# Substitutions in a minibinder against a STAS/SEC14 domain-containing protein

The target was a STAS/SEC14 domain-containing protein from Chloroflexota.

Target sequence: MSIAVNWGDPDRTTLQLTFERGWTWENLKQAIAQADMLIEAAGHTVHLIIDLRGGGGVPRDFLTAAGDLFAQGEARPNEGTRVIVGAGVLLRGAYRSLQALYGTQLAERPFLFAASPDEAQQLIAAR

Starting binder sequence: MSEEESEEERELEAEFEEAFDRADRRIEEGGGKLSRREKAIVLKEVLREFFEKNGERAREYATAFTENFEELIEEEEEQ

Folding the sequences together gives this model.
Amino acid sequence: MSIAVNWGDPDRTTLQLTFERGWTWENLKQAIAQADMLIEAAGHTVHLIIDLRGGGGVPRDFLTAAGDLFAQGEARPNEGTRVIVGAGVLLRGAYRSLQALYGTQLAERPFLFAASPDEAQQLIAAR
Amino acid sequence: MSEEESEEERELEAEFEEAFDRADRRIEEGGGKLSRREKAIVLKEVLREFFEKNGERAREYATAFTENFEELIEEEEEQ
Repeated sequence: MSIAVNWGDPDRTTLQLTFERGWTWENLKQAIAQADMLIEAAGHTVHLIIDLRGGGGVPRDFLTAAGDLFAQGEARPNEGTRVIVGAGVLLRGAYRSLQALYGTQLAERPFLFAASPDEAQQLIAAR
Repeated sequence: MSEEESEEERELEAEFEEAFDRADRRIEEGGGKLSRREKAIVLKEVLREFFEKNGERAREYATAFTENFEELIEEEEEQ
């Protein structure tokens, strides 16, 4: 499994998706489905930490593949803040490109960015 | 020195983000009437200026983005 889905805290208020090198868009689709199931079952707000530190660079087909995912994605009512960890300048540029091209959903619920999972937890706590 | 490299990296990142800010303004000036293909052309043009200004430091940025924008432009034209 190239994207692991684990609870990030003992109270189960954050889910962490941890990317490993060699992950595929199908791996991400499966991880999203797993996270959706866990969020639905939780019955309280669950925040997401998307940890890209181990996932390699920006995939070559990122505009078309990520665009398709975002165009179809609908957040669960109890999905909270989403934080990306370990995004370098290339990933931030990819995100800005997707915002420009696929706009409205990303503009309404933007991802936050952090350098570490600890910082991501702090951003979540600060709202 | 490692502090000098961090400062240069921050400056490059700021210029990169400013390029997206310029692209966003140009797209907004289109009044919401630009197609996705036209938006990709704007992004490609503005980022090309960033890549040309910064030369070798921006080379790693250019390959992934240029290829992605060209693929999107071609796909939107055919479909």

All structures and changes in binding described here were computed, and none was confirmed by measurement.

## The binder's three helices

Once E17K/R36M/A40Q was introduced, the binder was predicted to bind far more loosely than the starting design, which remained the incumbent. Binder Arg36, in helix 2, had rested against target Leu101 and Tyr102 and hydrogen-bonded to the Leu101 backbone, which methionine's side chain cannot do. Lys17 also put a positive charge where glutamate had grazed target Arg92 and Arg96. The candidate could not be placed reliably, and no single substitution could be blamed.

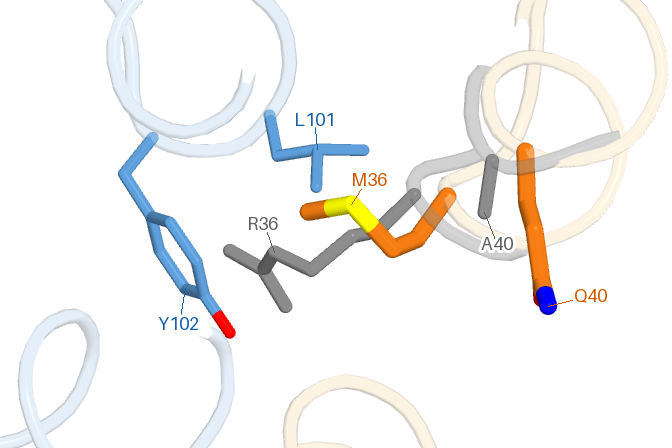
R36M and A40Q laid onto the earlier design's pose near target Leu101 and Tyr102, with old side chains gray, new ones orange and target residues blue. Here and below, any dashes link polar atoms that lie close in one sampled model; the description keeps to bonds found in a majority of the models.

F20E/A64M/L72W appeared, in the model, to compromise binding severely. Binder Phe20 had covered target Gly93, Arg96 and Ser97, while in helix 3 Ala64 had grazed target Phe62 and Leu72 had met Leu63. Burying a charge or crowding helix 3 might have been responsible, but no trustworthy pose emerged.

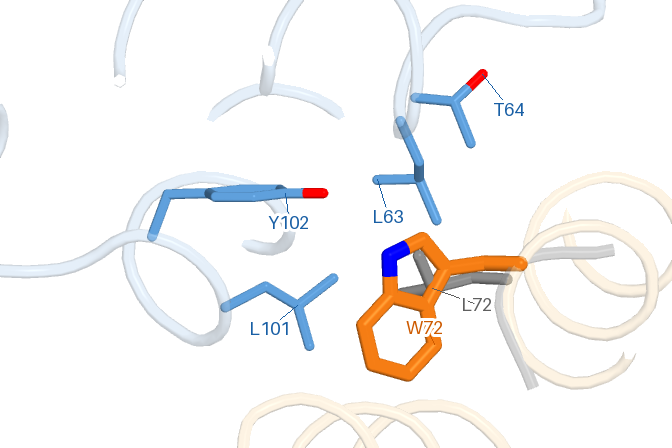
L72W laid onto the earlier design's pose beside target Leu63, Thr64, Leu101 and Tyr102.

As a result of E17P/D24Y/E67P, much predicted affinity was lost. Binder Asp24 and Glu67 had formed salt bridges with target Arg96 and Arg60, respectively. The candidate removed both charges and put proline, which lacks a backbone amide hydrogen, into helices 1 and 3. Distorted helices could explain its uncertain placement.

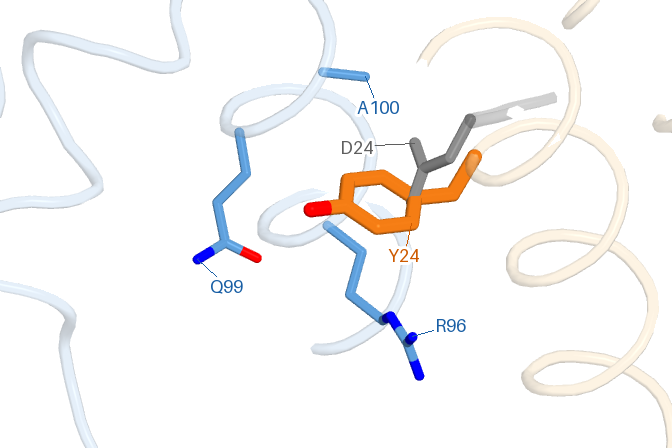
D24Y with target Arg96, Gln99 and Ala100.

## Helix 3 beside target Leu90

In the F65V variant, the binder's computed hold on the target was much weaker. Binder Phe65 had lain against target Phe62, Leu90, Gly93 and Ala94. Glycine and alanine leave room on a helix surface for a broad ring, and valine was probably too short to fill it. No dependable pose was found.

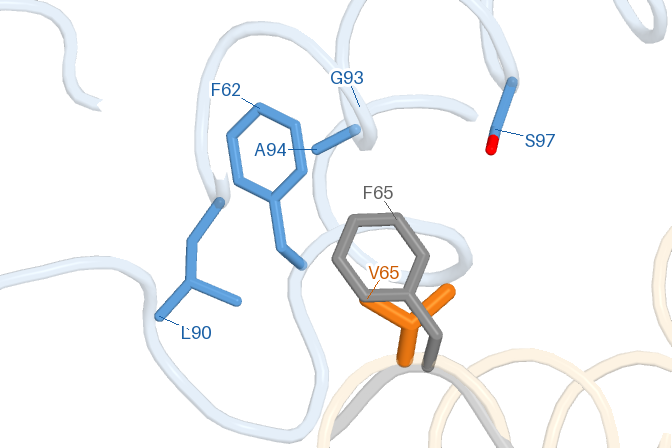
F65V with target Phe62, Leu90, Gly93, Ala94 and Ser97.

The Y61H variant's modelled engagement with the target faded sharply. Binder Tyr61 had leaned on target Val89 and Leu90. The smaller, more polar histidine presumably suited these greasy side chains poorly, although its pose was too uncertain to inspect. The starting design was still the incumbent.

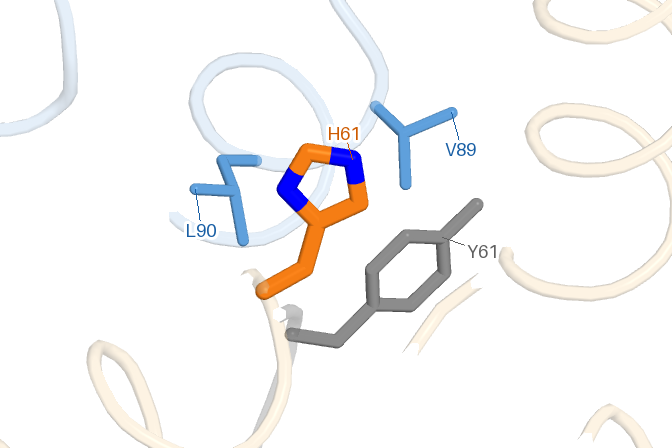
Y61H with target Val89 and Leu90.

## Along the target helix from Val89 to Tyr102

With E5L/E17D/F20H in the binder, binding was predicted to improve, and this candidate became the incumbent. In the binder's N-terminal loop, Glu5 had made no lasting contact, whereas Leu5 settled against target Gly88 and Arg92. Binder Asp17 formed a salt bridge and a backbone hydrogen bond with target Arg96. His20 kept the old ring's packing and added hydrogen bonds to target Ser97 and the Gly93 backbone. Any of these could have contributed.

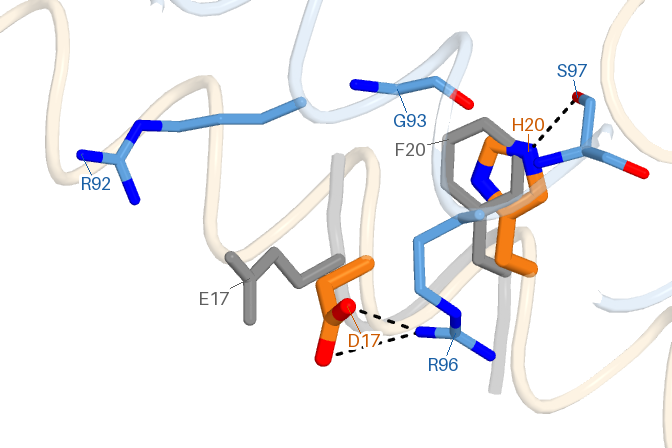
F20H and E17D with target Arg92, Gly93, Arg96 and Ser97.

Once L43V was made, the binder was expected to bind more loosely, so Leu43 stayed. This helix 2 leucine had reached target Ser97, Ala100 and Leu101, but valine only skimmed the first two. Its shorter reach probably left a gap.

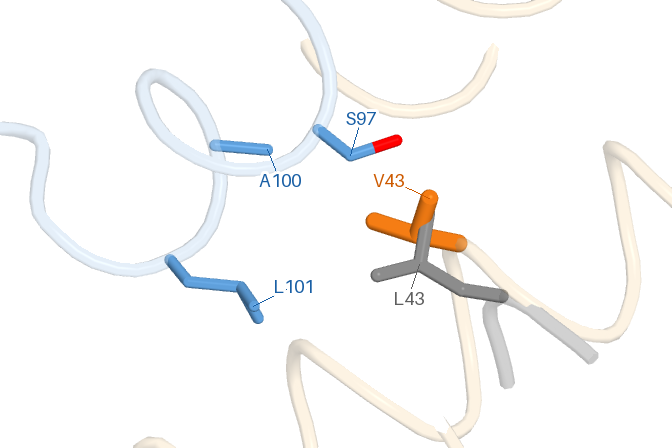
L43V with target Ser97, Ala100 and Leu101.

S2Y/D24Y/F65R appeared to compromise computed binding badly, leaving no credible pose. Binder Ser2 had only brushed target Ser116, and Asp24 had paired with Arg96. Arg65 put a charge into the largely nonpolar site around target Leu90, a plausible cause given the F65V result, though it was not tested alone.

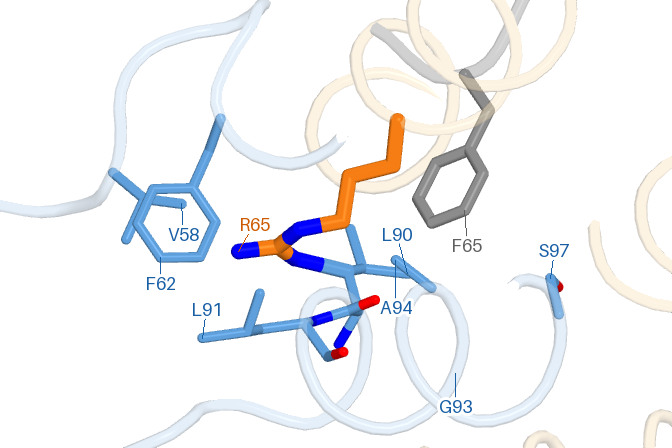
F65R with target Val58, Phe62, Leu90, Leu91, Gly93, Ala94 and Ser97.

As a result of F16E/D24K/I27L, predicted affinity fell steeply, and the incumbent stood. In helix 1, Phe16 had covered target Gly93 and Ile27 had just reached Ala100. Glu16 put a charge at a packing position, and binder Lys24 may have repelled target Arg96. Without a reliable pose, these remained conjectures.

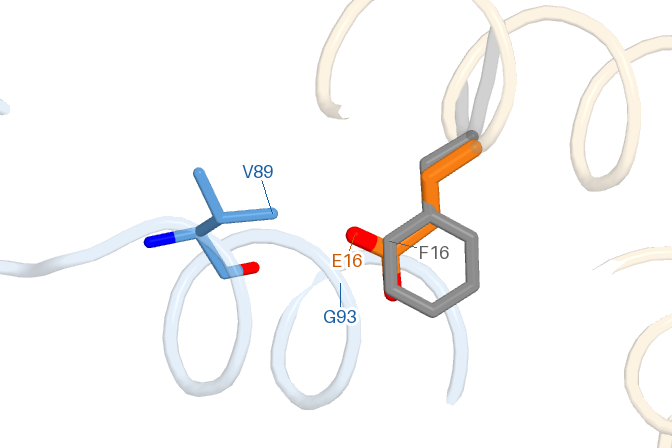
F16E with target Val89 and Gly93.

## The edges of the interface

In the M1S/E71L/L72F variant, the binder's predicted hold was stronger, making it the new incumbent. Binder Glu71 and Leu72 had both touched target Thr64. Now Leu71 lay against target Asp61, while Phe72 spanned Leu63, Thr64, Leu101 and Tyr102. Binder Ser1 lightly met target Ala115, where methionine had made no steady contact. The ring's wider nonpolar coverage offered a likely, though unisolated, explanation.

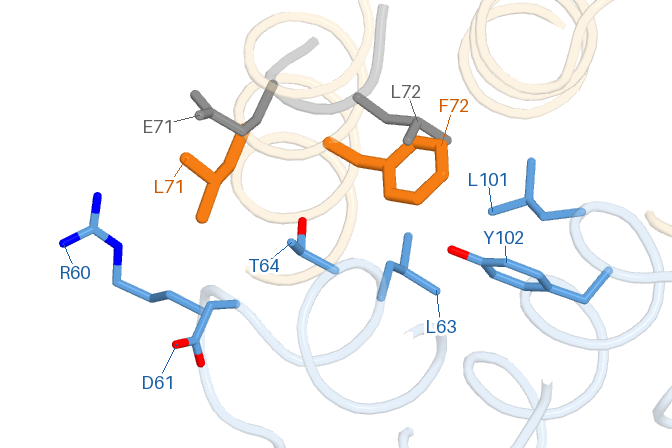
L72F and E71L with target Arg60, Asp61, Leu63, Thr64, Leu101 and Tyr102.

The D24N variant's modelled engagement remained about steady, and Asp24 was retained. Binder Asn24 gave up the salt bridge to target Arg96, only grazing that residue and Ala100. The bridge thus seemed dispensable, perhaps because binder Asp17 and Asp21 also lay beside this arginine.

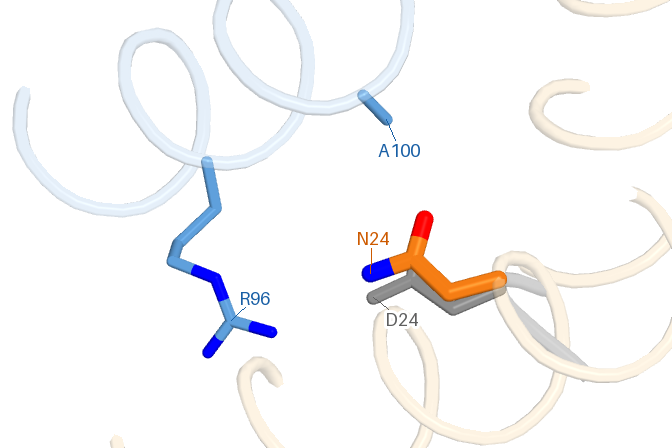
D24N with target Arg96 and Ala100.

With E4N introduced, binding was expected to improve, and the substitution joined the incumbent. Binder Glu4 had merely brushed target Ala115. Asn4 nestled against it and hydrogen-bonded to target Arg92 and the Ala87 backbone. Binder Ser1 also gained backbone hydrogen bonds with target Arg92, Phe113 and Glu119. The short amide, able to both donate and accept hydrogen bonds, apparently helped seat the N-terminal loop.

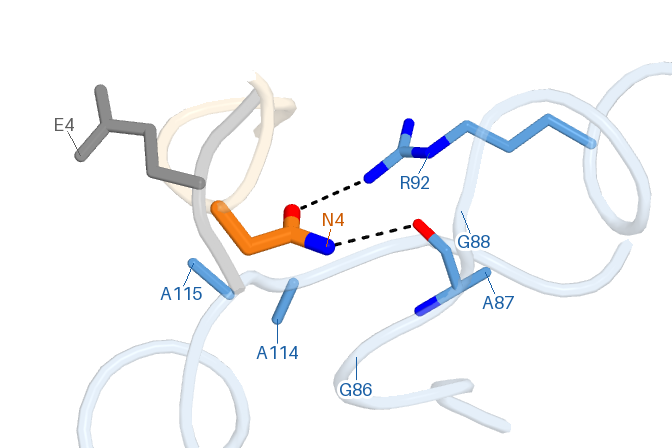
E4N with target Gly86, Ala87, Gly88, Arg92, Ala114 and Ala115.

## Packing by helices 1 and 3

Once E3K/L47N/Y61F was introduced, the binder was predicted to bind far more loosely, and the candidate was dropped. Binder Lys3 removed a like-charge approach to target Glu119 but found no partner. Asn47 hydrogen-bonded to target Ser97, which leucine had only skimmed, and Phe61 met target Val58 and Leu90 instead of Val89 and Leu90. Binder Ser1 lost its backbone hydrogen bonds, which may have outweighed the new contacts.

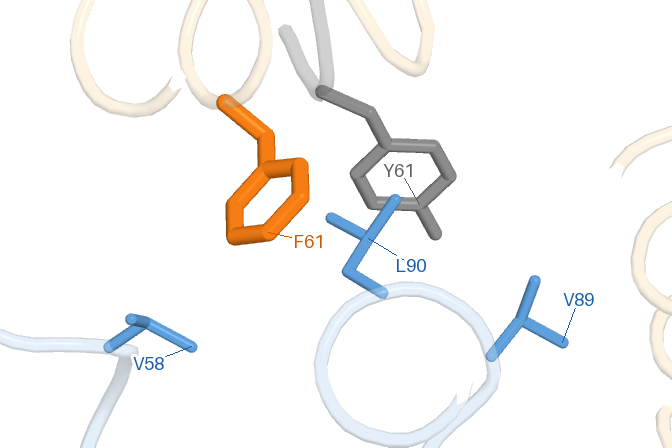
Y61F with target Val58, Val89 and Leu90.

D21T/A40K/F65Y appeared to compromise binding in the model and was set aside. Binder Thr21 lost aspartate's salt bridge to target Arg96, while Lys40 leaned on Leu101 more fully than alanine had. Tyr65 met target Phe62 and Leu90, with hydrogen bonds to the Gly93 and Ala94 backbone replacing packing there. Binder Arg36 also lost its hydrogen bond to target Leu101. The cost could not be assigned to one substitution.

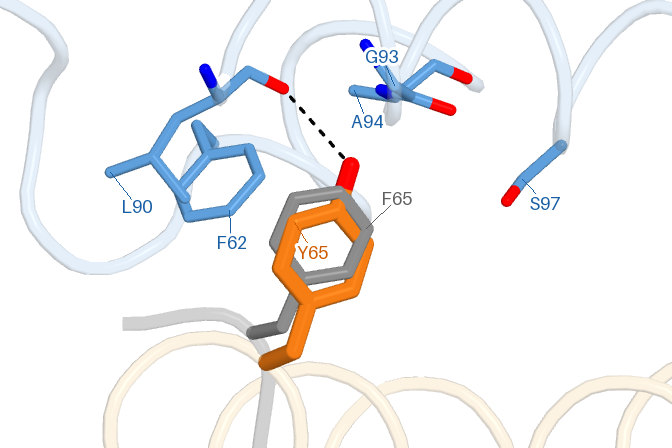
F65Y with target Phe62, Leu90, Gly93, Ala94 and Ser97.

As a result of E13L, predicted affinity was essentially neither gained nor lost, so the incumbent was kept. Binder Glu13 had formed a salt bridge with target Arg92, and leucine lay against the same residue. Arginine offers both a charged tip and a nonpolar stem, so the two interactions may have been comparable.

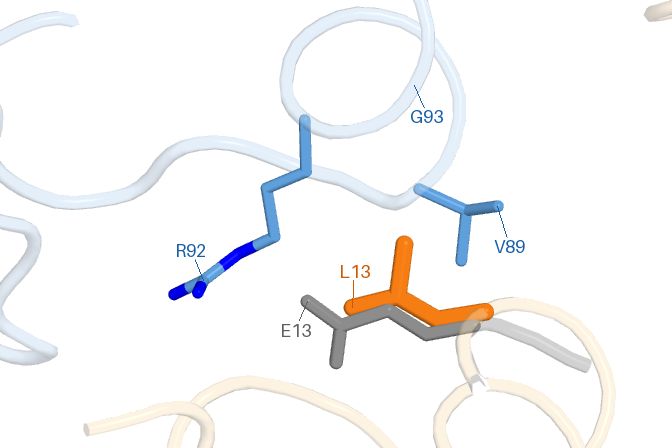
E13L with target Val89, Arg92 and Gly93.

In the F69N variant, the computed hold was much weaker, and Phe69 stayed. This binder ring had bridged target Leu63 and Ser97, whereas asparagine made no lasting contact. The binder shifted, and its Ser1 lost its backbone hydrogen bonds, suggesting that the ring helped position the whole interface.

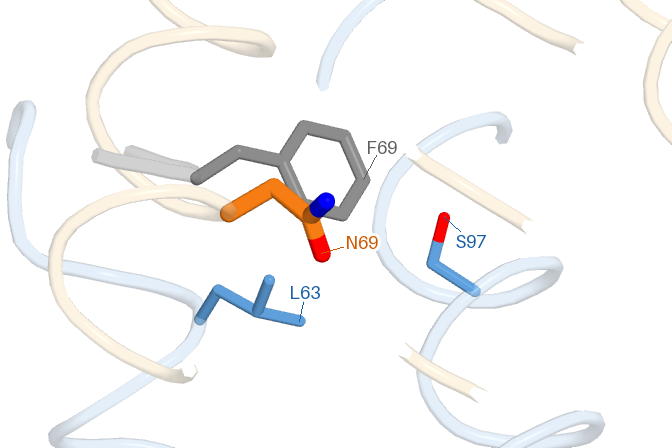
F69N with target Leu63 and Ser97.

The E13L/F16M variant's predicted engagement intensified, and it became the incumbent. Binder Leu13 again rested on target Arg92, while Met16 only grazed Val89 and Gly93, which phenylalanine had covered. Binder His20 lost contact with target Gly93, and Asp17 lost its backbone hydrogen bond to Arg96. Since E13L alone had been neutral, the gain pointed to Met16, at least alongside Leu13. The contacts did not explain it.

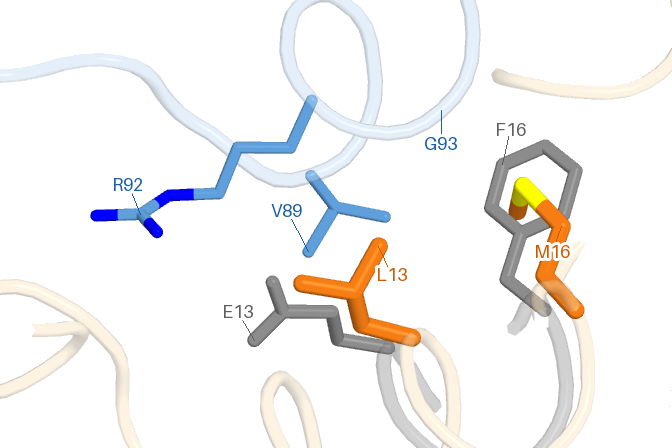
E13L and F16M with target Val89, Arg92 and Gly93.

## The complex as a whole

That candidate was the best overall, with a confidently modelled interface and far better predicted binding than the start. It carried M1S/E4N/E5L/E13L/F16M/E17D/F20H/E71L/L72F.

Final binder sequence: SSENLSEEERELLAEMDEAHDRADRRIEEGGGKLSRREKAIVLKEVLREFFEKNGERAREYATAFTENFELFIEEEEEQ

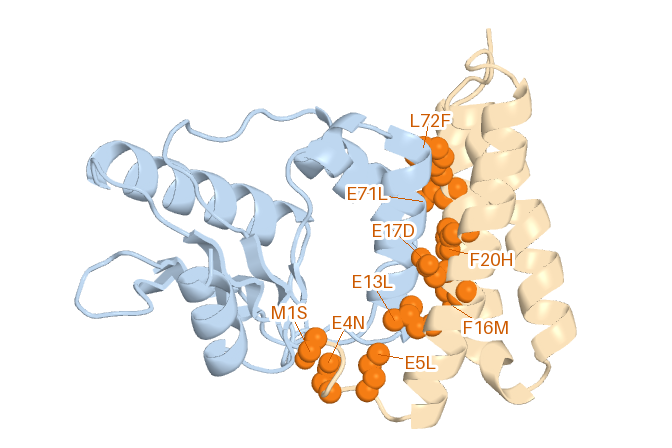
The final complex, with the target pale blue, the binder pale orange and side chains that differ from the start as orange spheres.

## What the target asks of a binder

The predictions favored large nonpolar or aromatic side chains at the center: binder Tyr61 against target Val89 and Leu90, Phe65 over Leu90, Gly93 and Ala94, Phe69 against Leu63, and Leu43 against Ala100 and Leu101. Each lost predicted binding when replaced alone by something smaller or more polar.

Around this center, they favored Asn4 hydrogen-bonding near target Ala87 and Arg92, and flexible Met16 together with Leu13. Leu5 by target Arg92, Asp17 near Arg96, His20 on Ser97, and Phe72 between Leu63 and Tyr102 were supported only as parts of combinations. Binder Arg36 and Asn68 supplied hydrogen bonds to the target backbone, but neither was tested alone. The salt bridges from binder positions 13 and 24 could each be given up at little predicted cost.

The clearest thing to avoid was shrinking the central side chains. On weaker evidence from combined substitutions, the predictions also disfavored helical prolines, charges at binder positions 16, 20 and 65, and lysines facing target Arg96.